The surface this nanobody covers is built around a β-strand of its target, a bacterial HigB family toxin from a type II toxin-antitoxin system, and extends over neighbouring hydrophobic side chains. The binder's CDR2 pairs with that strand through backbone hydrogen bonds, while CDR3 and part of the framework rest against the toxin nearby.

Target sequence: MHWYRTLKSAQVGSFAELRALFPSADQVGSLTVFNIGGNTARLIAAVHYNRQKVYIRAVLTHAEYDKGAWKE

Starting binder: EVQLVESGGGLVQAGGFLRLSCELRGSKLSDSNIAWFRQAPGKEREFVAGMFGLEVYMEFVKGRFTISRDNAKSTVYLQMSSLKPEDTAIYFCARMPRHGIAISAADADYWGRGTQVTVSS

The two are predicted to dock like this:
């Protein structure tokens, strides 16, 4: 029931609301990081709350993510 | 049984536009995460865009492709504009897992048969 209600919401307006849908999401600067593939990779994206859109910038291994080059 | 039926592919010139449709049968569209993948000759299927509560796009289609849905028609659309020869591929729709953002072809549980998009220079 919990996931059902959140999926019927009209819009995600903030990072807090995003985390309700994707509990492992993390906000780092202007970028948002998602765990994907059962936590085998990190998806780096720009989230545009005003337009309800996500643009995928990179998909990184844990090693690539830990190096931090994607922040630069 | 769950079925995904793609349509709307064709031959267009560079700079042109197409609207692809994916009809979901045998399940409720409002309860489903639907994504578009594409496969060029000799390449693996790659994620293009998906409906995961949010519209999710690969950066390479930003500003050119728009995903949308019509729950009454049980149909997801991919509106494609400013088409380039490198967009030439078979486009597939797929049903993705209900939670999280899943962009790997291996995560899909159902696939359509695909619709060919050919963009001539």
């Amino acid at each position: 029931m919990h996931w059902y209600r959140t999926l019927k919401s009209a819009q995600v307006g903030s990072f807090a609301e995003l985390r309700a849908l994707f509990p492992s999401a993390d906000q780092v600067g202007s970028l948002t990081v998602f765990n994907i593939g059962g936590n085998t990779a990190r998806l780096i994206a720009a989230v545009h709350y005003n337009r309800q859109k996500v643009y995928i910038r990179a998909v990184l291994t844990h090693a690539e993510y830990d190096k931090g080059a994607w922040k630069e | 049984e769950v079925q995904l039926v793609e349509s709307g592919g064709g031959l267009v010139q560079a700079g042109g536009f197409l609207r692809l449709s994916c009809e979901l049968r045998g399940s409720k569209l409002s309860d489903s995460n639907i994504a578009w993948f594409r496969q060029a000759p000799g390449k693996e299927r790659e994620f293009v865009a998906g409906m995961f509560g949010l519209e999710v796009y690969m950066e390479f289609v930003k500003g050119r492709f728009t995903i949308s849905r019509d729950n009454a028609k049980s149909t997801v659309y991919l509106q494609m504009s400013s088409l380039k020869p490198e967009d030439t591929a078979i486009y597939f729709c797929a049903r993705m897992p209900r939670h999280g953002i899943a962009i790997s072809a291996a995560d899909a549980d159902y696939w359509g048969r695909g619709t060919q998009v050919t963009v001539s220079s």

Residues are numbered sequentially along each chain, not by an antibody scheme. Every structure and outcome here is computed, and nothing has been measured in a lab. Each variant is made from, and compared with, the template, meaning the best design so far.

## Variant 1: E55→L

The change E55→L in CDR2 is predicted to be tolerated. Like glutamate, leucine makes backbone hydrogen bonds with target Q52 and V54 and lies against target K53. Main-chain pairing needs no charged side chain, which probably explains the indifference. The starting design remains the template.

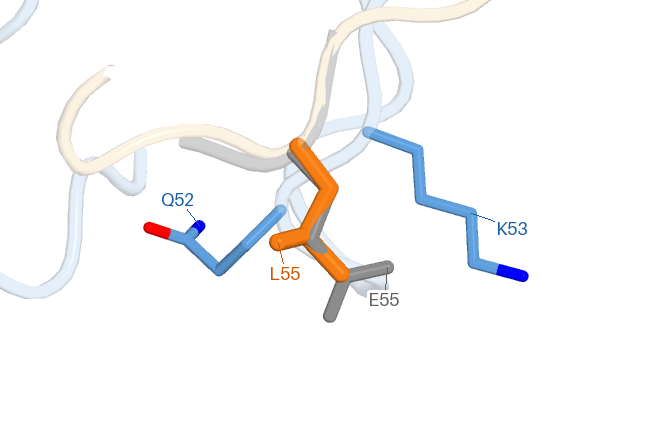
E55→L beside target Q52 and K53, with the old side chain gray, the new one orange and target residues blue. The close-ups each come from a single predicted structure, whose polar contacts are dashed; the text goes by what most predictions agree on, which may be fewer bonds.

## Variant 2: Y57→V + M58→W

With Y57→V + M58→W, the modelled interaction gets weaker. Valine keeps the backbone bonds to target V54 and I56 and still touches target Y55, but loses the tyrosine's contact with target K53. Tryptophan reaches target V59 as well as I56, and the binder shifts. Either the lost ring or the added bulk could be responsible, and neither change is kept.

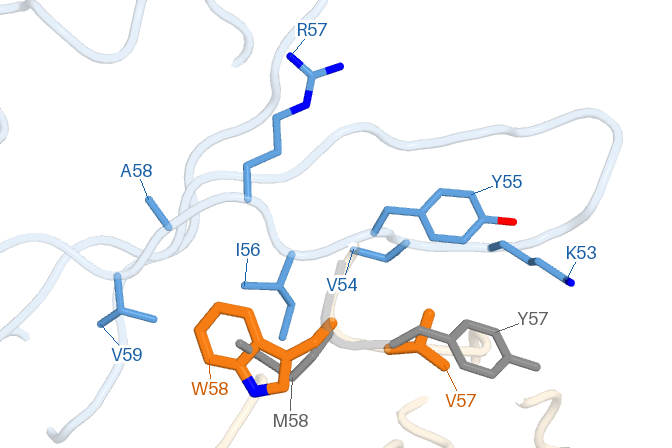
Y57→V + M58→W along target residues K53 to V59.

## Variant 3: E55→I + E59→G

Together, E55→I + E59→G are predicted to be severely damaging. In the template, both CDR2 glutamates bond to the target through their backbones, E59 pairing with target I56. The variant cannot be placed reliably, so its contacts are unknown. Since leucine is accepted at binder position 55, a flexible glycine loosening the pairing is a plausible, unproven cause.

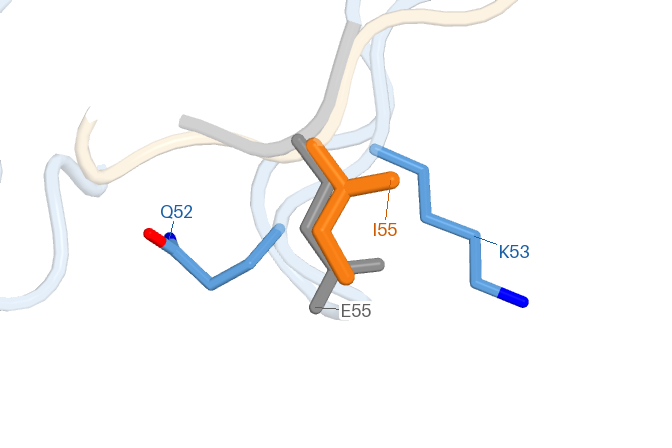
E55→I near target Q52 and K53.

## Variant 4: E55→T + M58→A

The modelled interaction holds steady with E55→T + M58→A. Threonine still hydrogen-bonds to the backbone of target Q52 and V54, while alanine only grazes target I56. The binder moves, and its L54, E59 and K62 lose their respective links to target Q52, I56 and Y55. The contacts do not explain why these losses cost so little. The template stays.

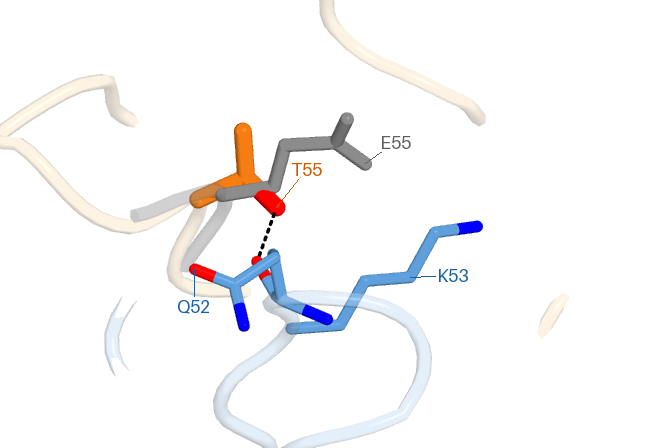
E55→T with target Q52 and K53.

## Variant 5: G100→I

In CDR3, G100→I is predicted to be damaging. Glycine only brushes target F22, whereas isoleucine meets target H2 in a shifted arrangement. Binder I101 trades target F34 for Y4, and framework F47 leaves target I56. The branched side chain seems to draw the binder away from useful hydrophobic packing.

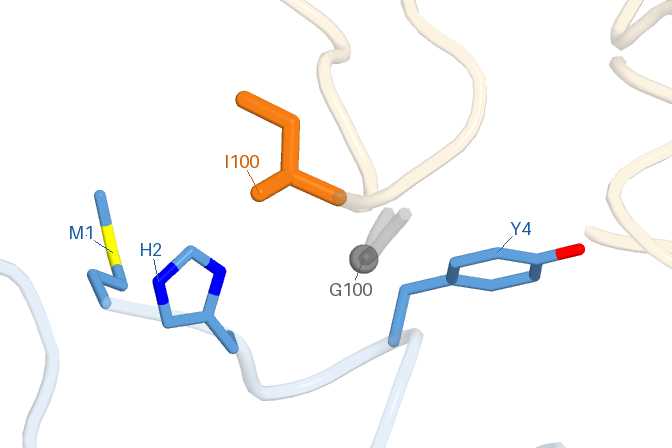
G100→I near target M1, H2 and Y4, with the old binder laid onto the new pose.

## Variant 6: Y57→R

Y57→R makes the modelled interaction much weaker. The template's tyrosine lies against target K53 and Y55, but no dependable arrangement emerges with arginine. Replacing an aromatic ring with a positive charge beside a lysine may both remove packing and add repulsion.

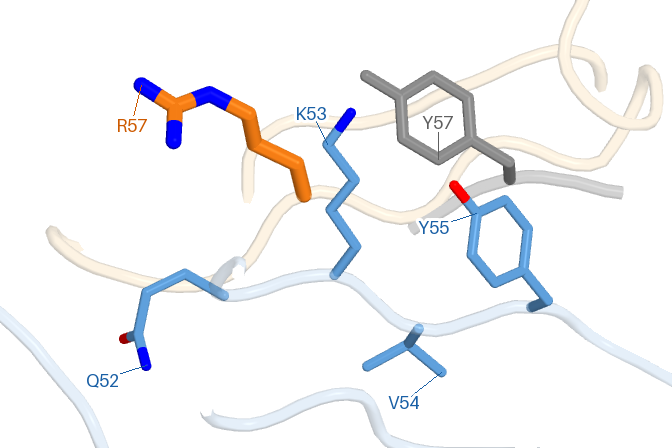
Y57→R by target Q52, K53, V54 and Y55, with the variant laid onto the earlier design's pose.

## Variant 7: F52→S + V56→W

The CDR2 pair F52→S + V56→W is predicted to be highly advantageous. Binder position 52 has no lasting contact before or after. At binder position 56, valine touches only target V54 and I56, while tryptophan also reaches target F22 and F34. Its broad ring probably drives the gain by covering more hydrophobic surface, although serine may contribute indirectly. This variant becomes the template.

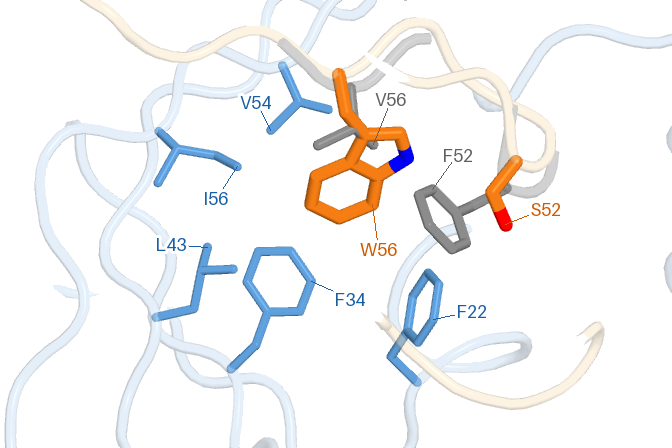
F52→S + V56→W with target F22, F34, L43, V54 and I56.

## Variant 8: Y57→F + I103→L

After Y57→F + I103→L, the modelled interaction is weaker. Phenylalanine retains all the tyrosine's partners, and leucine in CDR3 sits on target L43 and I56 as isoleucine does. The contacts therefore offer no explanation, though the missing hydroxyl or the altered branching may matter.

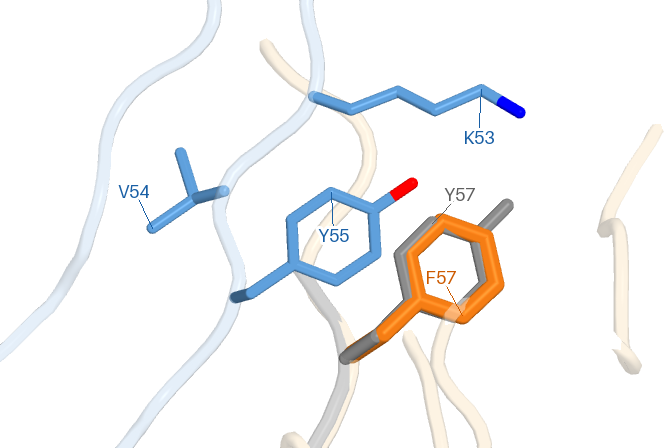
Y57→F against target K53, V54 and Y55.

## Variant 9: S32→N + W56→V

S32→N + W56→V is predicted to be very damaging. Position 32, in CDR1, makes no stable contact in either form. Valine gives up target F22 and F34 and picks up Y4 as the binder shifts, while binder L54 leaves target V12 and binder Y57 leaves target K53. Binder S52 is still present, which points to tryptophan as the source of the earlier gain.

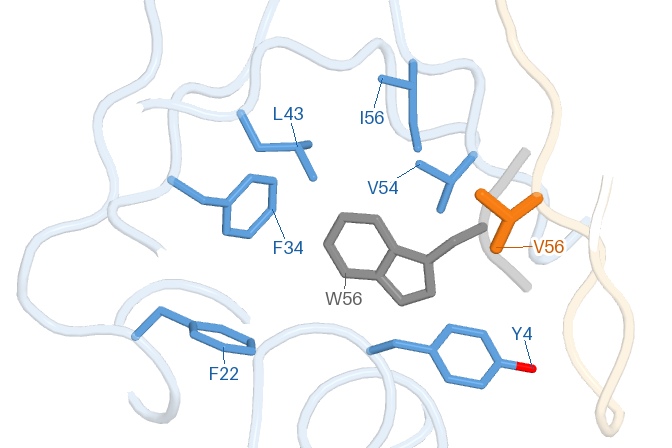
W56→V among target Y4, F22, F34, L43, V54 and I56.

## Variant 10: L54→M + Y57→W

The modelled interaction gets far weaker with L54→M + Y57→W. In the template, this CDR2 leucine touches target V12, Q52 and V54, and the tyrosine covers target K53 and Y55. The variant has no trustworthy placement. Tryptophan may fit poorly on the strand, but its effect cannot be separated from methionine's.

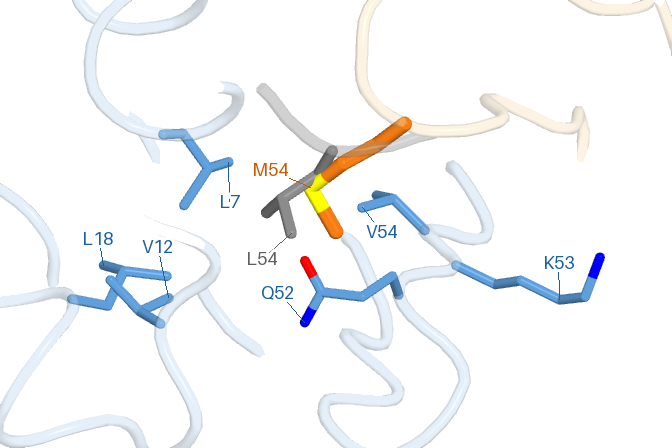
L54→M with target L7, V12, L18, Q52, K53 and V54.

## Variant 11: L54→F

L54→F is predicted to be advantageous. Phenylalanine keeps the leucine's partners and adds target L18, V47, Y49 and K53, apparently filling a largely hydrophobic pocket more completely. Elsewhere, binder E59 gains contact with target R57, and binder W56 loses target F22. The change joins S52 and W56 in the template.

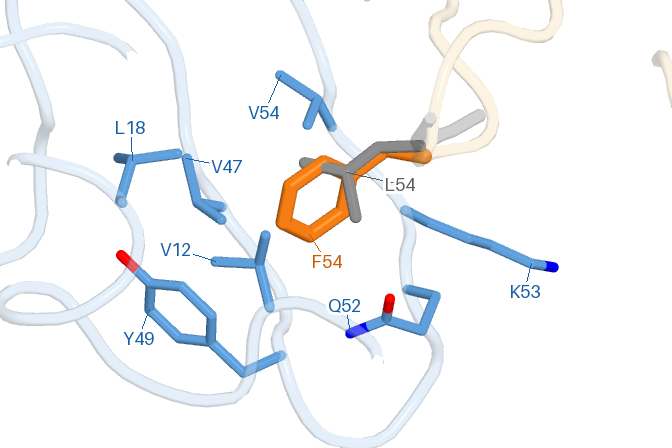
L54→F among target V12, L18, V47, Y49, Q52, K53 and V54.

## Variant 12: Y57→W + E59→D

Combining Y57→W + E59→D leaves the modelled interaction much weaker. Aspartate preserves the backbone bond to target I56 and the template's salt bridge with target R57. Tryptophan keeps the strand pairing and target Y55 but loses target K53, making it the likelier culprit.

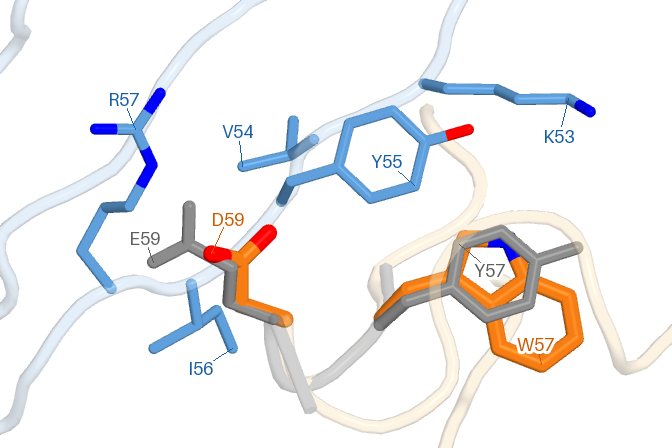
Y57→W + E59→D along target residues K53 to R57.

## Variant 13: F54→G

The single change F54→G is predicted to be severely damaging. Glycine vacates the pocket and only skims target Q52. The binder shifts, and its Y57 parts from target K53. A new salt bridge between binder E55 and that lysine appears to be a poor substitute for a buried ring.

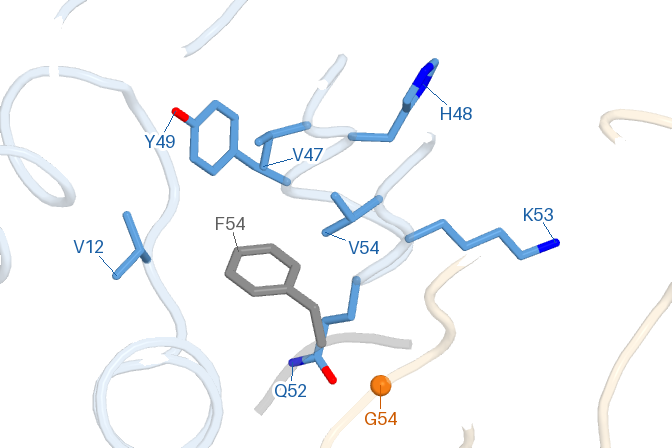
F54→G with target V12, V47, H48, Y49, Q52, K53 and V54.

## Variant 14: E59→D

On its own, E59→D is predicted to be tolerated. The shorter acid keeps its backbone bond to target I56 and touches target I56 and R57, but here forms no salt bridge. That bridge thus seems dispensable, and the loss in variant 12 is best attributed to Y57→W. The template keeps glutamate.

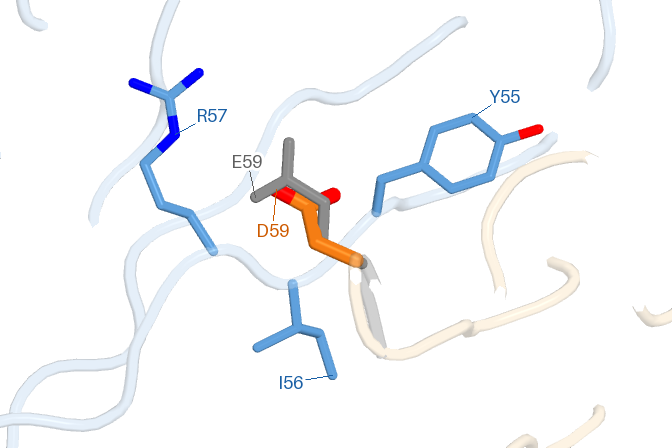
E59→D beside target Y55, I56 and R57.

## Variant 15: E59→D + G100→Q

E59→D + G100→Q leaves the modelled interaction about the same. Aspartate behaves as it does alone, while glutamine loses glycine's faint touch on target F22 and finds no steady partner. Binder position 100 evidently need not be glycine, so isoleucine's cost may reflect its branching or hydrophobicity. Neither change is adopted.

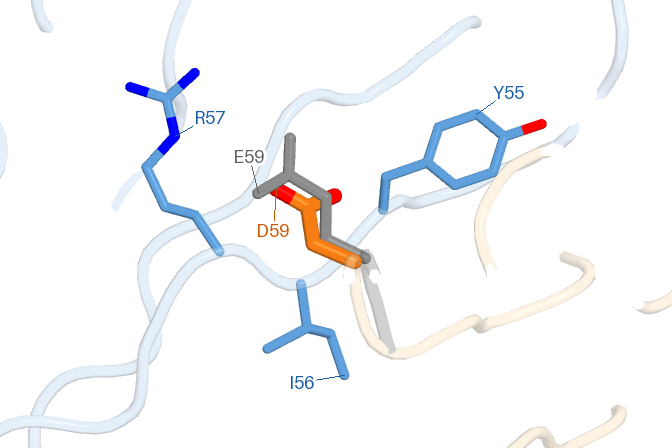
E59→D with target Y55, I56 and R57.

## Variant 16: G53→L

G53→L, in CDR2, is predicted to be tolerated. Where glycine has no regular partner, leucine lightly touches target A10, L21 and Q52. Binder W56 gains target L43, and binder F54 loses target K53. Such glancing contacts probably bury too little surface to matter, and the template is unchanged.

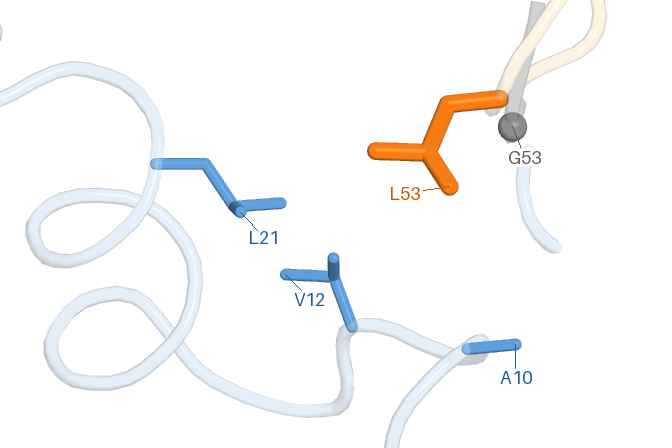
G53→L near target A10, V12 and L21.

## Variant 17: W56→V + A102→S

With W56→V + A102→S, the modelled interaction becomes far weaker. Valine holds target V54 and I56 but loses F34, and the CDR3 serine gains only a faint contact with target Y4. As the binder moves, its Y57 leaves target K53 and its I101 leaves target F34. Removing tryptophan is the change shared with variant 9, and so the probable cause.

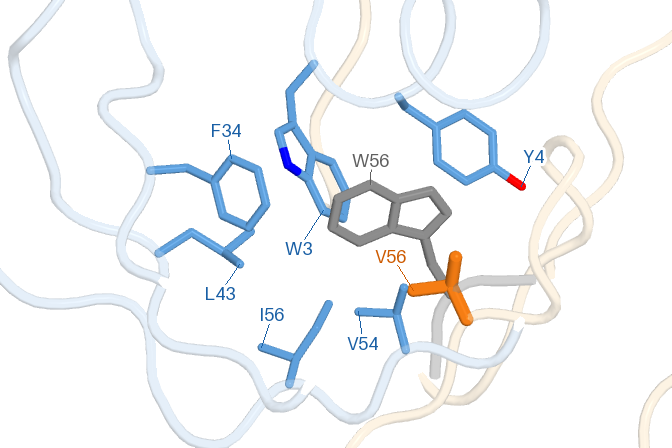
W56→V among target W3, Y4, F34, L43, V54 and I56.

## The resulting design

The best design is variant 11, carrying F52→S + L54→F + V56→W. Its modelled interaction is far stronger than the starting binder's, and its interface is predicted with confidence.

Final binder: EVQLVESGGGLVQAGGFLRLSCELRGSKLSDSNIAWFRQAPGKEREFVAGMSGFEWYMEFVKGRFTISRDNAKSTVYLQMSSLKPEDTAIYFCARMPRHGIAISAADADYWGRGTQVTVSS

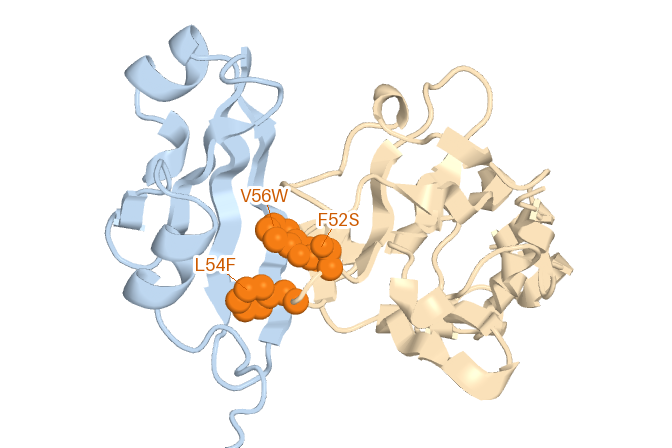
The whole final complex, with the target pale blue, the binder pale orange and side chains that differ from the start as orange spheres.

## What this target wants

The predictions favor a CDR2 whose backbone at positions 55, 57 and 59 pairs with target Q52, V54 and I56, supported by aromatic side chains. They favor phenylalanine at binder position 54, in the pocket lined by target V12, L18, V47 and Y49; tryptophan at 56, reaching target F34; and tyrosine at 57, across target K53 and Y55. Binder I101, I103 and F47 complete the hydrophobic cover.

Binder positions 53, 55, 58 and 59 accept some substitutions without predicted benefit. The predictions argue against small side chains at binder positions 54 and 56, isoleucine at 100 and, less certainly, glycine at 59. They also favor leaving binder Y57 alone: every variant replacing it fares worse, although only arginine is tested in isolation.